# An antibody Fv against an Actinomycetota fibronectin type-III domain-containing protein

Target sequence: MLVPPTKPTVALTKSRATISWQFPVGATTPSAFVIERKSGNAWVTVGEVAADKRTFATTVRALGGSAGKSVTVRVVATLGDQRAESPSTTARVPRR

Starting Fv, with each chain numbered sequentially: VH: DVQLKQSGPGLVQPSQSLSITCTVSGFSLSTSDVHWVRQSPGKGLEWLGVINYLGIAQYNAAFISRLTISKDNSKSQVFFKMNSLQANDTGIYYCGRQVLYNSIAYWGQGTSVTVSS VL: DIQMTQTTSSLSASLGDRVTISCRASQDVKKYLNWYQQKPDGTVKLLIYYANNLQSGVPSRFSGSGSGTDYSLTISNLEQEDIATYFCQQYHLDPETFGGGTKLEIK

Predicted complex (target, then binder):
Amino acid sequence: MLVPPTKPTVALTKSRATISWQFPVGATTPSAFVIERKSGNAWVTVGEVAADKRTFATTVRALGGSAGKSVTVRVVATLGDQRAESPSTTARVPRR
Amino acid sequence: DVQLKQSGPGLVQPSQSLSITCTVSGFSLSTSDVHWVRQSPGKGLEWLGVINYLGIAQYNAAFISRLTISKDNSKSQVFFKMNSLQANDTGIYYCGRQVLYNSIAYWGQGTSVTVSS
Amino acid sequence: DIQMTQTTSSLSASLGDRVTISCRASQDVKKYLNWYQQKPDGTVKLLIYYANNLQSGVPSRFSGSGSGTDYSLTISNLEQEDIATYFCQQYHLDPETFGGGTKLEIK
């Protein structure tokens, strides 16, 4: 059974974002990790990385963020039709 | 044998800064995330933040303006610094090692902090 | 913020009893919930992770259950060493939050 990634850590500058997570050793290997951001009540895909990756670099704008506002993200392990969603992380974008 | 040993002052004057060092053994800071949690009579347990295995910190928004978490992997130490303490910051401050599922399986002994009025 | 409520703040039971401690979330936490034991000396230990998984080294008389907003910790066959305060913790949405605790005493 596919297990979720850990709650991601989000490092933000005014313009850049790095999202990092872990995945249990010995658990069923996913085919990919999908990075999603919250938009209203929905989740929008920001990117996808191979199963051996534990970080994803993007921009504050790609996460729907701007100075002084918060962004909410999660990481999803996928395998065929299975999805296992991490808990979400909310981080505040730095002001100037 | 996993251990987290905490040091730091027990008595702090209002408006001063709190510094706590969490020294770990039995695991590597380069592969493990460390959380900070405090316990106070009025608020119970509060999550303060985490520093991940890459050295990236994430903070509870209520504390982000005055809290810094950092580490030195080579010394096996995690550093907690919180500025501008007031009486309601009195409590016991813990560091803890995360394992699977954001669970804090190993806790330090706690640092009792009293902010005198 | 997600509020975690443990409505029973203290509980007395007899050795050998089965005890259930409840934890209610103000919104769905999707089983992203852990249980902790804090002994009177302040020592804290993880019991249950992801709602119903027993942590290594924890006695099998401890079990977790629940989904959505309602979660429970059950201690079967209560022992003297189980005198402690028990806390739930959600990590579904930031900030992570804890229940107010349930203090268990043996009569």

Every structure and binding outcome described here was computed rather than measured.

## CDR-H2 and the light-chain loops

Round 1 made heavy-chain Q58F, replacing a glutamine that hydrogen-bonded to the backbone of target Val10 and Thr90. The predicted grip loosened sharply, and no reliable pose emerged. Phenylalanine cannot make those bonds and was probably too bulky here.

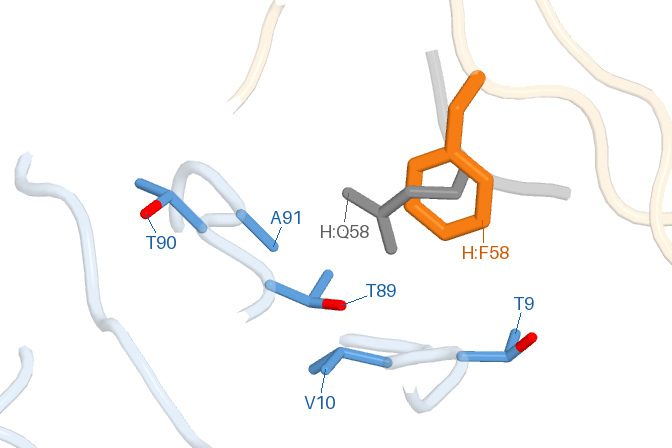
Heavy-chain Q58F near target Val10 and Thr90, with the old side chain gray, the new one orange and target residues blue. Dashes in these pictures mark polar contacts in a single prediction; the text counts only contacts that most of the models share.

Round 2 tried light-chain Y32I/E96Y. Tyr32 hydrogen-bonded to the backbone of target Glu85 and lay against Ser86 and Pro87, while Glu96 formed a salt bridge with target Lys7. In silico, this looked like a major downgrade. The Fv found no convincing placement, and this round alone could not say which change was responsible.

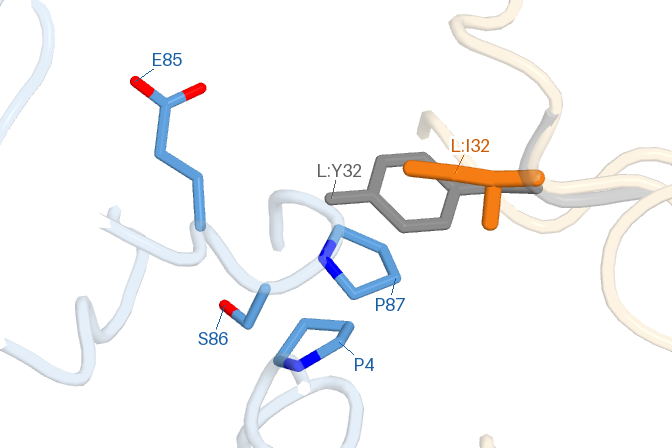
Light-chain Y32I, laid onto the earlier pose, near target Glu85, Ser86 and Pro87.

Round 3 combined heavy-chain Q58Y with light-chain E96P, replacing the partners of the target's Val10 and Thr90 backbone and its Lys7 charge. The variant fell far below the baseline in predicted binding. Its pose was uncertain, and either the bulky ring or the missing acid could have been the cause.

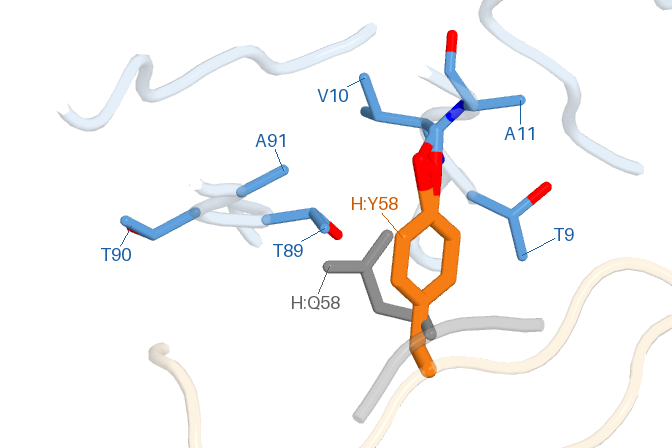
Heavy-chain Q58Y near target Thr9, Val10 and Thr90.

Round 4 made light-chain D94E. The aspartate paired with target Lys7, rested on Thr89 and hydrogen-bonded to the Thr90 backbone. The modelled hold weakened greatly, leaving no dependable pose. Since glutamate keeps the charge, the site seemed to need aspartate's shorter reach.

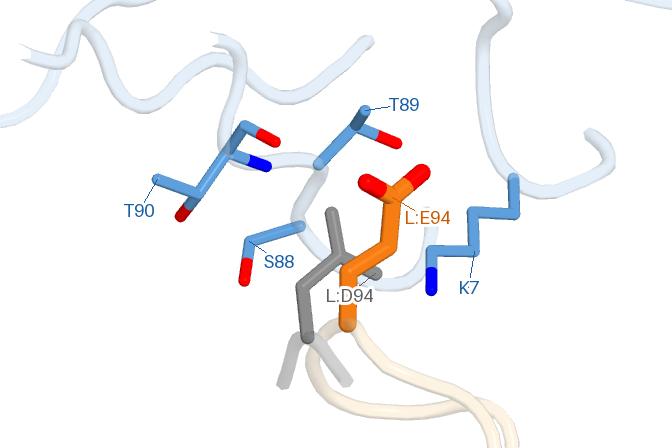
Light-chain D94E near target Lys7, Thr89 and Thr90.

Round 5 tested light-chain Y32I alone, removing the ring that lay along target Glu85 to Pro87. Computationally it was a wash, and the starting design remained the baseline. Ile32 touched only Pro87, while heavy-chain Tyr101 picked up target Pro24. The tyrosine's hydrogen bond appeared dispensable, which made E96Y the likelier culprit in round 2.

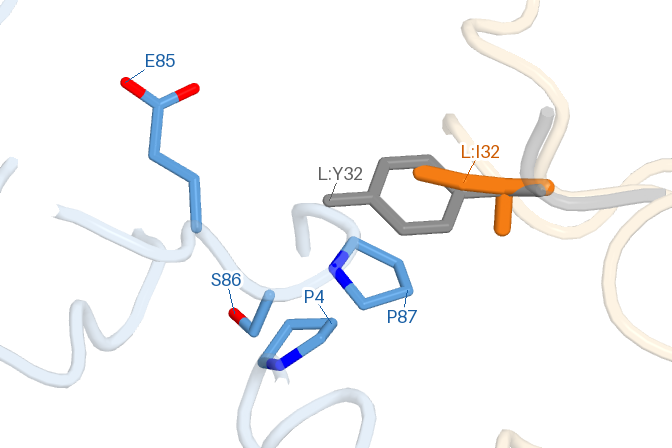
Light-chain Y32I near target Pro4, Glu85, Ser86 and Pro87.

## The heavy-chain loops and the target's Lys7 to Val10 stretch

Round 6 made heavy-chain L100M in CDR-H3, where leucine sat against target Pro24. The variant outperformed the baseline in the prediction and replaced it. Met100 had no persistent target contact in this model, so the contacts did not explain the gain.

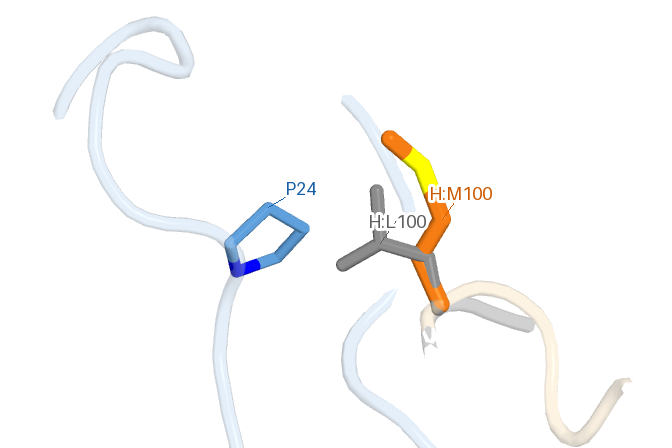
Heavy-chain L100M near target Pro24.

Round 7 introduced heavy-chain N52Q. The asparagine leaned on target Thr9 and hydrogen-bonded to Ser20. The predicted grip loosened, and the change was dropped. Gln52 still touched Thr9 and now bonded to it instead of Ser20, and light-chain Lys30 paired with target Glu85. However, heavy-chain Tyr53 and Asn102 lost their bonds to the backbone of target Trp21 and Lys7, suggesting that the longer side chain nudged the loops out of place.

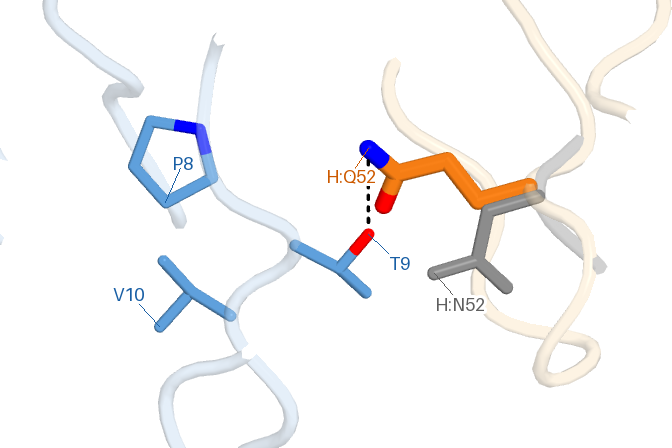
Heavy-chain N52Q near target Pro8, Thr9 and Val10, with the old binder laid onto the new pose.

Round 8 made heavy-chain Q58N, shortening the residue that bonded to the target's Val10 and Thr90 backbone and, in this baseline, touched Thr89. In silico it was a large upgrade, and it was carried forward. Asn58 kept the Val10 bond and settled against Thr9, although heavy-chain Asn102 lost its bond to the target Lys7 backbone. A shorter amide probably fitted this strand edge more snugly.

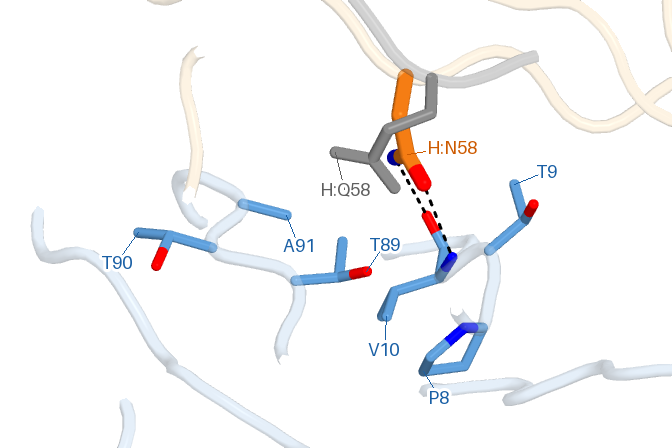
Heavy-chain Q58N near target Thr9, Val10, Thr89 and Thr90.

Round 9 paired heavy-chain N102Y with light-chain L93T. Asn102 rested on target Lys7, and Leu93 only grazed target Ser88. The pair underperformed the baseline in modelled binding. Tyr102 hardly reached Lys7, and Thr93 stayed marginal. Light-chain Tyr32 gained contact with target Pro4, but heavy-chain Tyr101 lost the bond it had by then made to that proline's backbone. The added ring may have crowded CDR-H3, though neither change was tested alone.

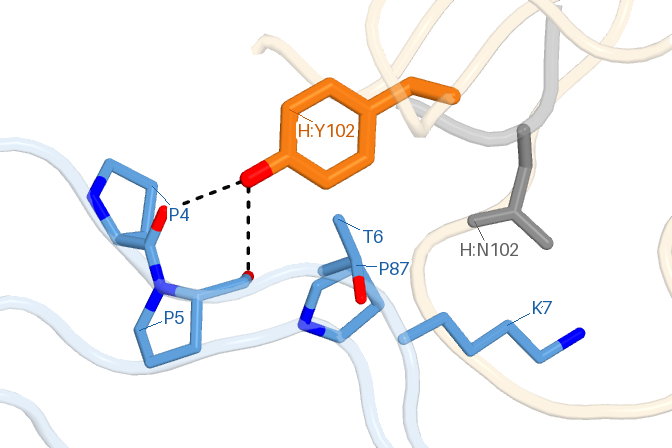
Heavy-chain N102Y near target Pro4, Thr6 and Lys7.

Round 10 made heavy-chain N58S, removing the amide that sat on target Thr9 and bonded to the Val10 backbone. The computed hold weakened sharply. Serine merely brushed both residues, heavy-chain Tyr101 lost its Pro4 bond and Pro24 contact, and light-chain Tyr32 left target Ser86. Position 58 seemed to need an amide, with serine too short and the rings too large.

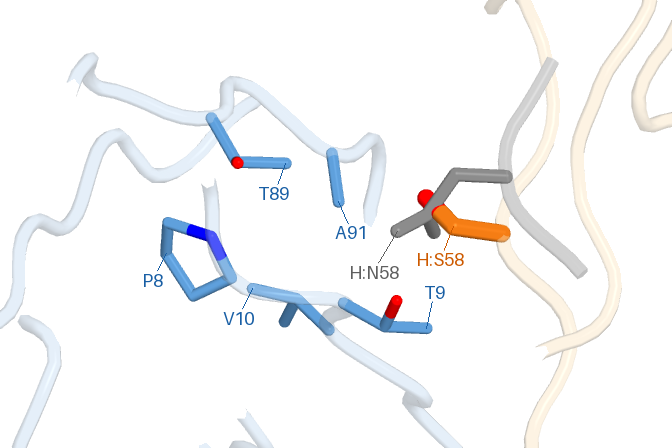
Heavy-chain N58S near target Thr9 and Val10.

## The light chain around target Lys7 and Pro4

Round 11 tried light-chain D94G/E96D. Both acids formed salt bridges with target Lys7, and Asp94 also bonded to the Thr90 backbone. The calculation showed a downgrade. Asp96 kept its salt bridge, and the backbones of light-chain Gly94 and Tyr91 bonded to Lys7, but heavy-chain Tyr101 lost its Pro4 bond and Pro24 contact. Backbone bonds may have been a poor substitute for Asp94, although the shorter acid at 96 could also have contributed.

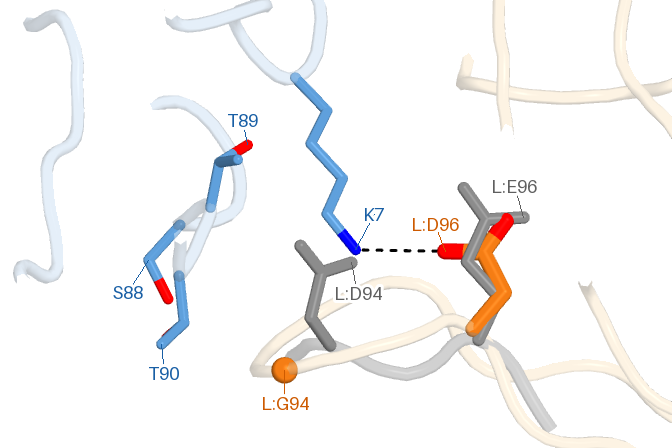
Light-chain D94G/E96D near target Lys7, Ser88, Thr89 and Thr90.

Round 12 made light-chain D94W, again replacing the acid that linked target Lys7 and Thr90. Predicted binding fell far short of the baseline, with no credible pose. Taken with the glutamate and glycine variants, this suggested that both charge and size mattered here.

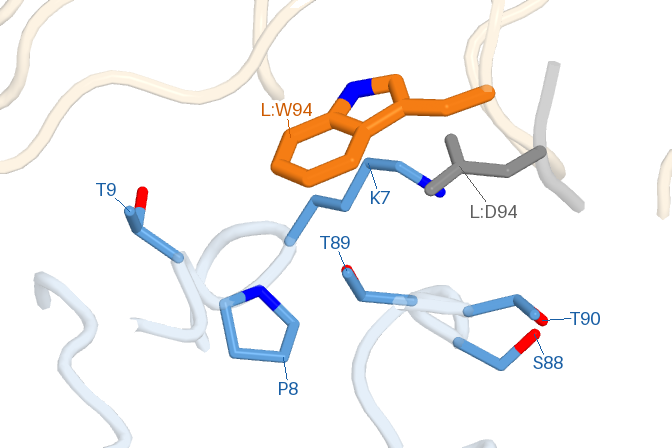
Light-chain D94W near target Lys7, Thr89 and Thr90.

Round 13 introduced light-chain Y50K in CDR-L2, where tyrosine just skimmed target Pro4. The modelled grip stayed about as it was, and the change was not kept. Lys50 and light-chain Tyr32 both met Pro4, while heavy-chain Met100 lost the contact with target Pro24 that it made in this baseline. These small shifts may have cancelled out.

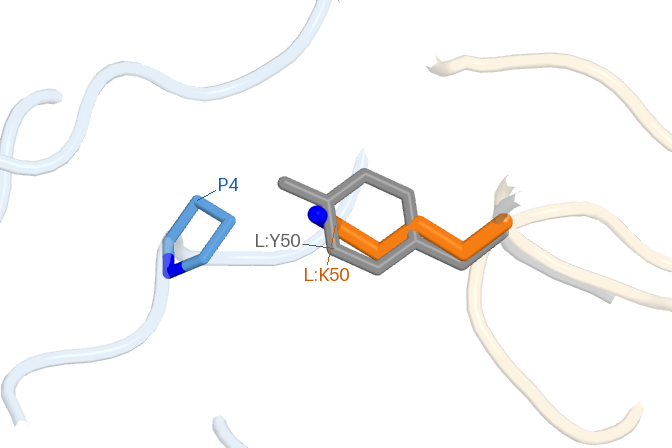
Light-chain Y50K near target Pro4.

## The flanks of the site and CDR-H3

Round 14 tried heavy-chain D33N/L54D. Asp33 lay just within reach of target Gln22, and Leu54 of target Ser20 and Thr55. In silico this was a downgrade. Asn33 made no lasting contact, and Asp54 only grazed Ser20. Heavy-chain Asn52 switched its bond from target Ser20 to Thr9, Tyr53 lost its bond to target Trp21, and Ile56 left Thr9. CDR-H2 appeared unsettled, despite new contacts from heavy-chain Ile64 to target Arg92 and Met100 to target Thr6. Either change could have been responsible.

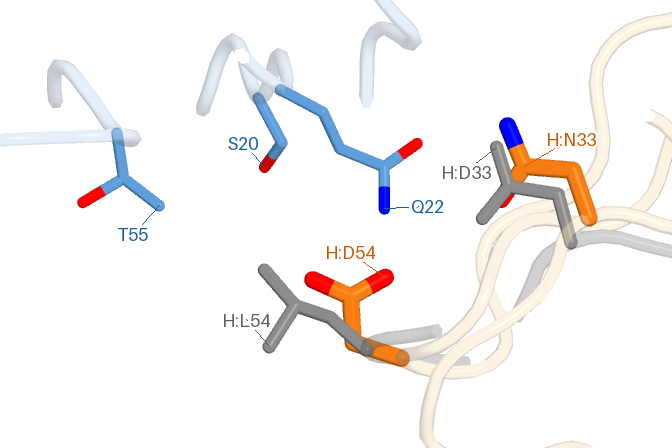
Heavy-chain D33N/L54D near target Ser20, Gln22 and Thr55.

Round 15 combined heavy-chain N102D with light-chain K30R. Asn102 lay on target Lys7, and Lys30 scarcely reached target Glu85. The pair beat the baseline in predicted binding, and both changes were kept. Arg30 formed a salt bridge with Glu85, despite approaching the like charge of target Arg74, and Asp102 stayed against Lys7 without a salt bridge. Heavy-chain Ile56, Ile64 and Tyr101 gained contacts with target Val10, Arg92 and Thr6, respectively. Better charge matching was a plausible reason, but the credit could not be divided.

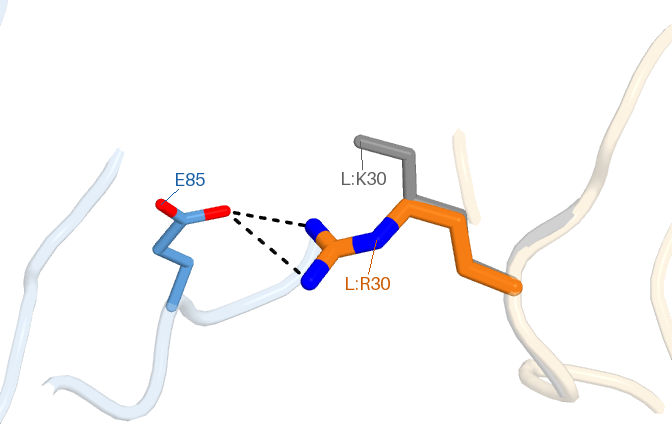
Light-chain K30R near target Glu85.

Round 16 made light-chain Y32I/L93V. Tyr32 still bonded to the target Glu85 backbone and covered Ser86 and Pro87, while Leu93 was barely in contact with target Ser88. The predicted grip was essentially unchanged, and the baseline stood. Ile32 retained only Pro87, Val93 remained peripheral, and heavy-chain Ile56 left target Val10. As before, a nonpolar contact with Pro87 seemed sufficient at position 32.

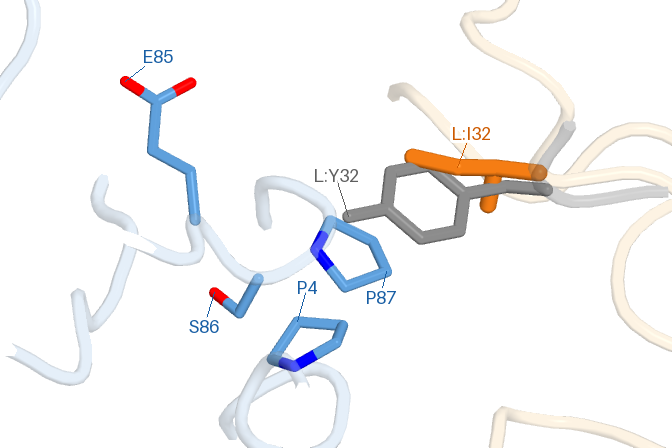
Light-chain Y32I near target Glu85, Ser86 and Pro87.

Round 17 made heavy-chain N52S, trimming the residue that touched target Thr9 and bonded to Ser20. Computationally it was an upgrade, and it became the baseline. Ser52 stayed against Thr9 without the Ser20 bond. Given the poorer result with glutamine, small size probably mattered more than that bond.

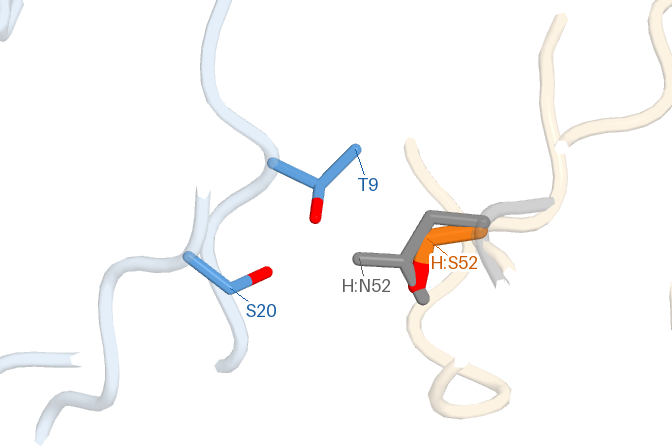
Heavy-chain N52S near target Thr9 and Ser20.

Round 18 introduced heavy-chain Y101E. The tyrosine bonded to the backbone of target Pro4 and lay across Pro4, Thr6 and Pro24. The variant did far worse than the baseline in modelled binding and was discarded. Glu101 held no stable contact, the pose moved, and heavy-chain Met100 lost target Pro24. A carboxylate was probably a poor match for a proline-rich surface that suited an aromatic ring.

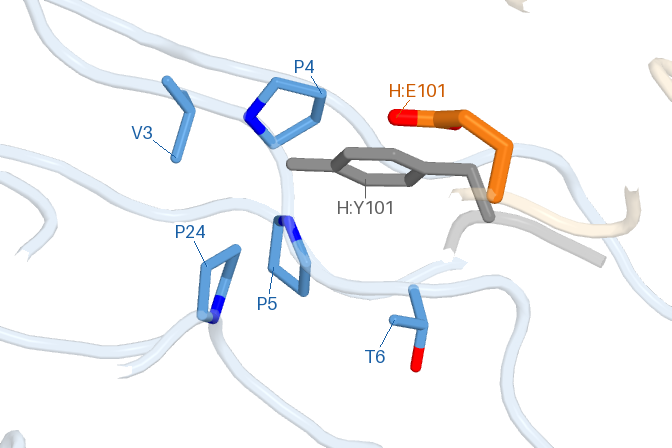
Heavy-chain Y101E near target Pro4, Thr6 and Pro24.

## The complete interface

The best design came from round 17 and carried heavy-chain N52S/Q58N/L100M/N102D with light-chain K30R. Its interface was modelled with confidence, and its predicted binding was far better than that of the starting Fv.

Final sequence: VH: DVQLKQSGPGLVQPSQSLSITCTVSGFSLSTSDVHWVRQSPGKGLEWLGVISYLGIANYNAAFISRLTISKDNSKSQVFFKMNSLQANDTGIYYCGRQVMYDSIAYWGQGTSVTVSS VL: DIQMTQTTSSLSASLGDRVTISCRASQDVRKYLNWYQQKPDGTVKLLIYYANNLQSGVPSRFSGSGSGTDYSLTISNLEQEDIATYFCQQYHLDPETFGGGTKLEIK

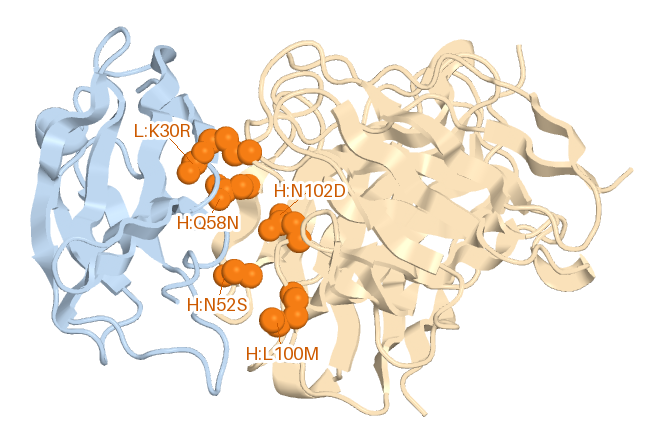
The final complex, with the target pale blue, the binder pale orange and the side chains that differ from the start shown as orange spheres.

## What this target wants from a binder

The predictions favored asparagine at heavy-chain 58, bonded to the backbone of target Val10, and a small serine at heavy-chain 52 against target Thr9. They favored aspartate at light-chain 94, with Glu96 beside it, to hold target Lys7, and tyrosine at heavy-chain 101 to cover target Pro4, Thr6 and Pro24. Heavy-chain Met100 helped for unclear reasons, while heavy-chain Asp102 and light-chain Arg30, near target Lys7 and Glu85, were supported only as a pair. Light-chain 32 tolerated isoleucine, and light-chain 50 tolerated lysine.

The predictions argued against rings or serine at heavy-chain 58, a longer side chain at heavy-chain 52, an acid at heavy-chain 101, and anything larger than aspartate at light-chain 94. Removing the acid at light-chain 96 also looked risky, though it was tried only alongside other changes.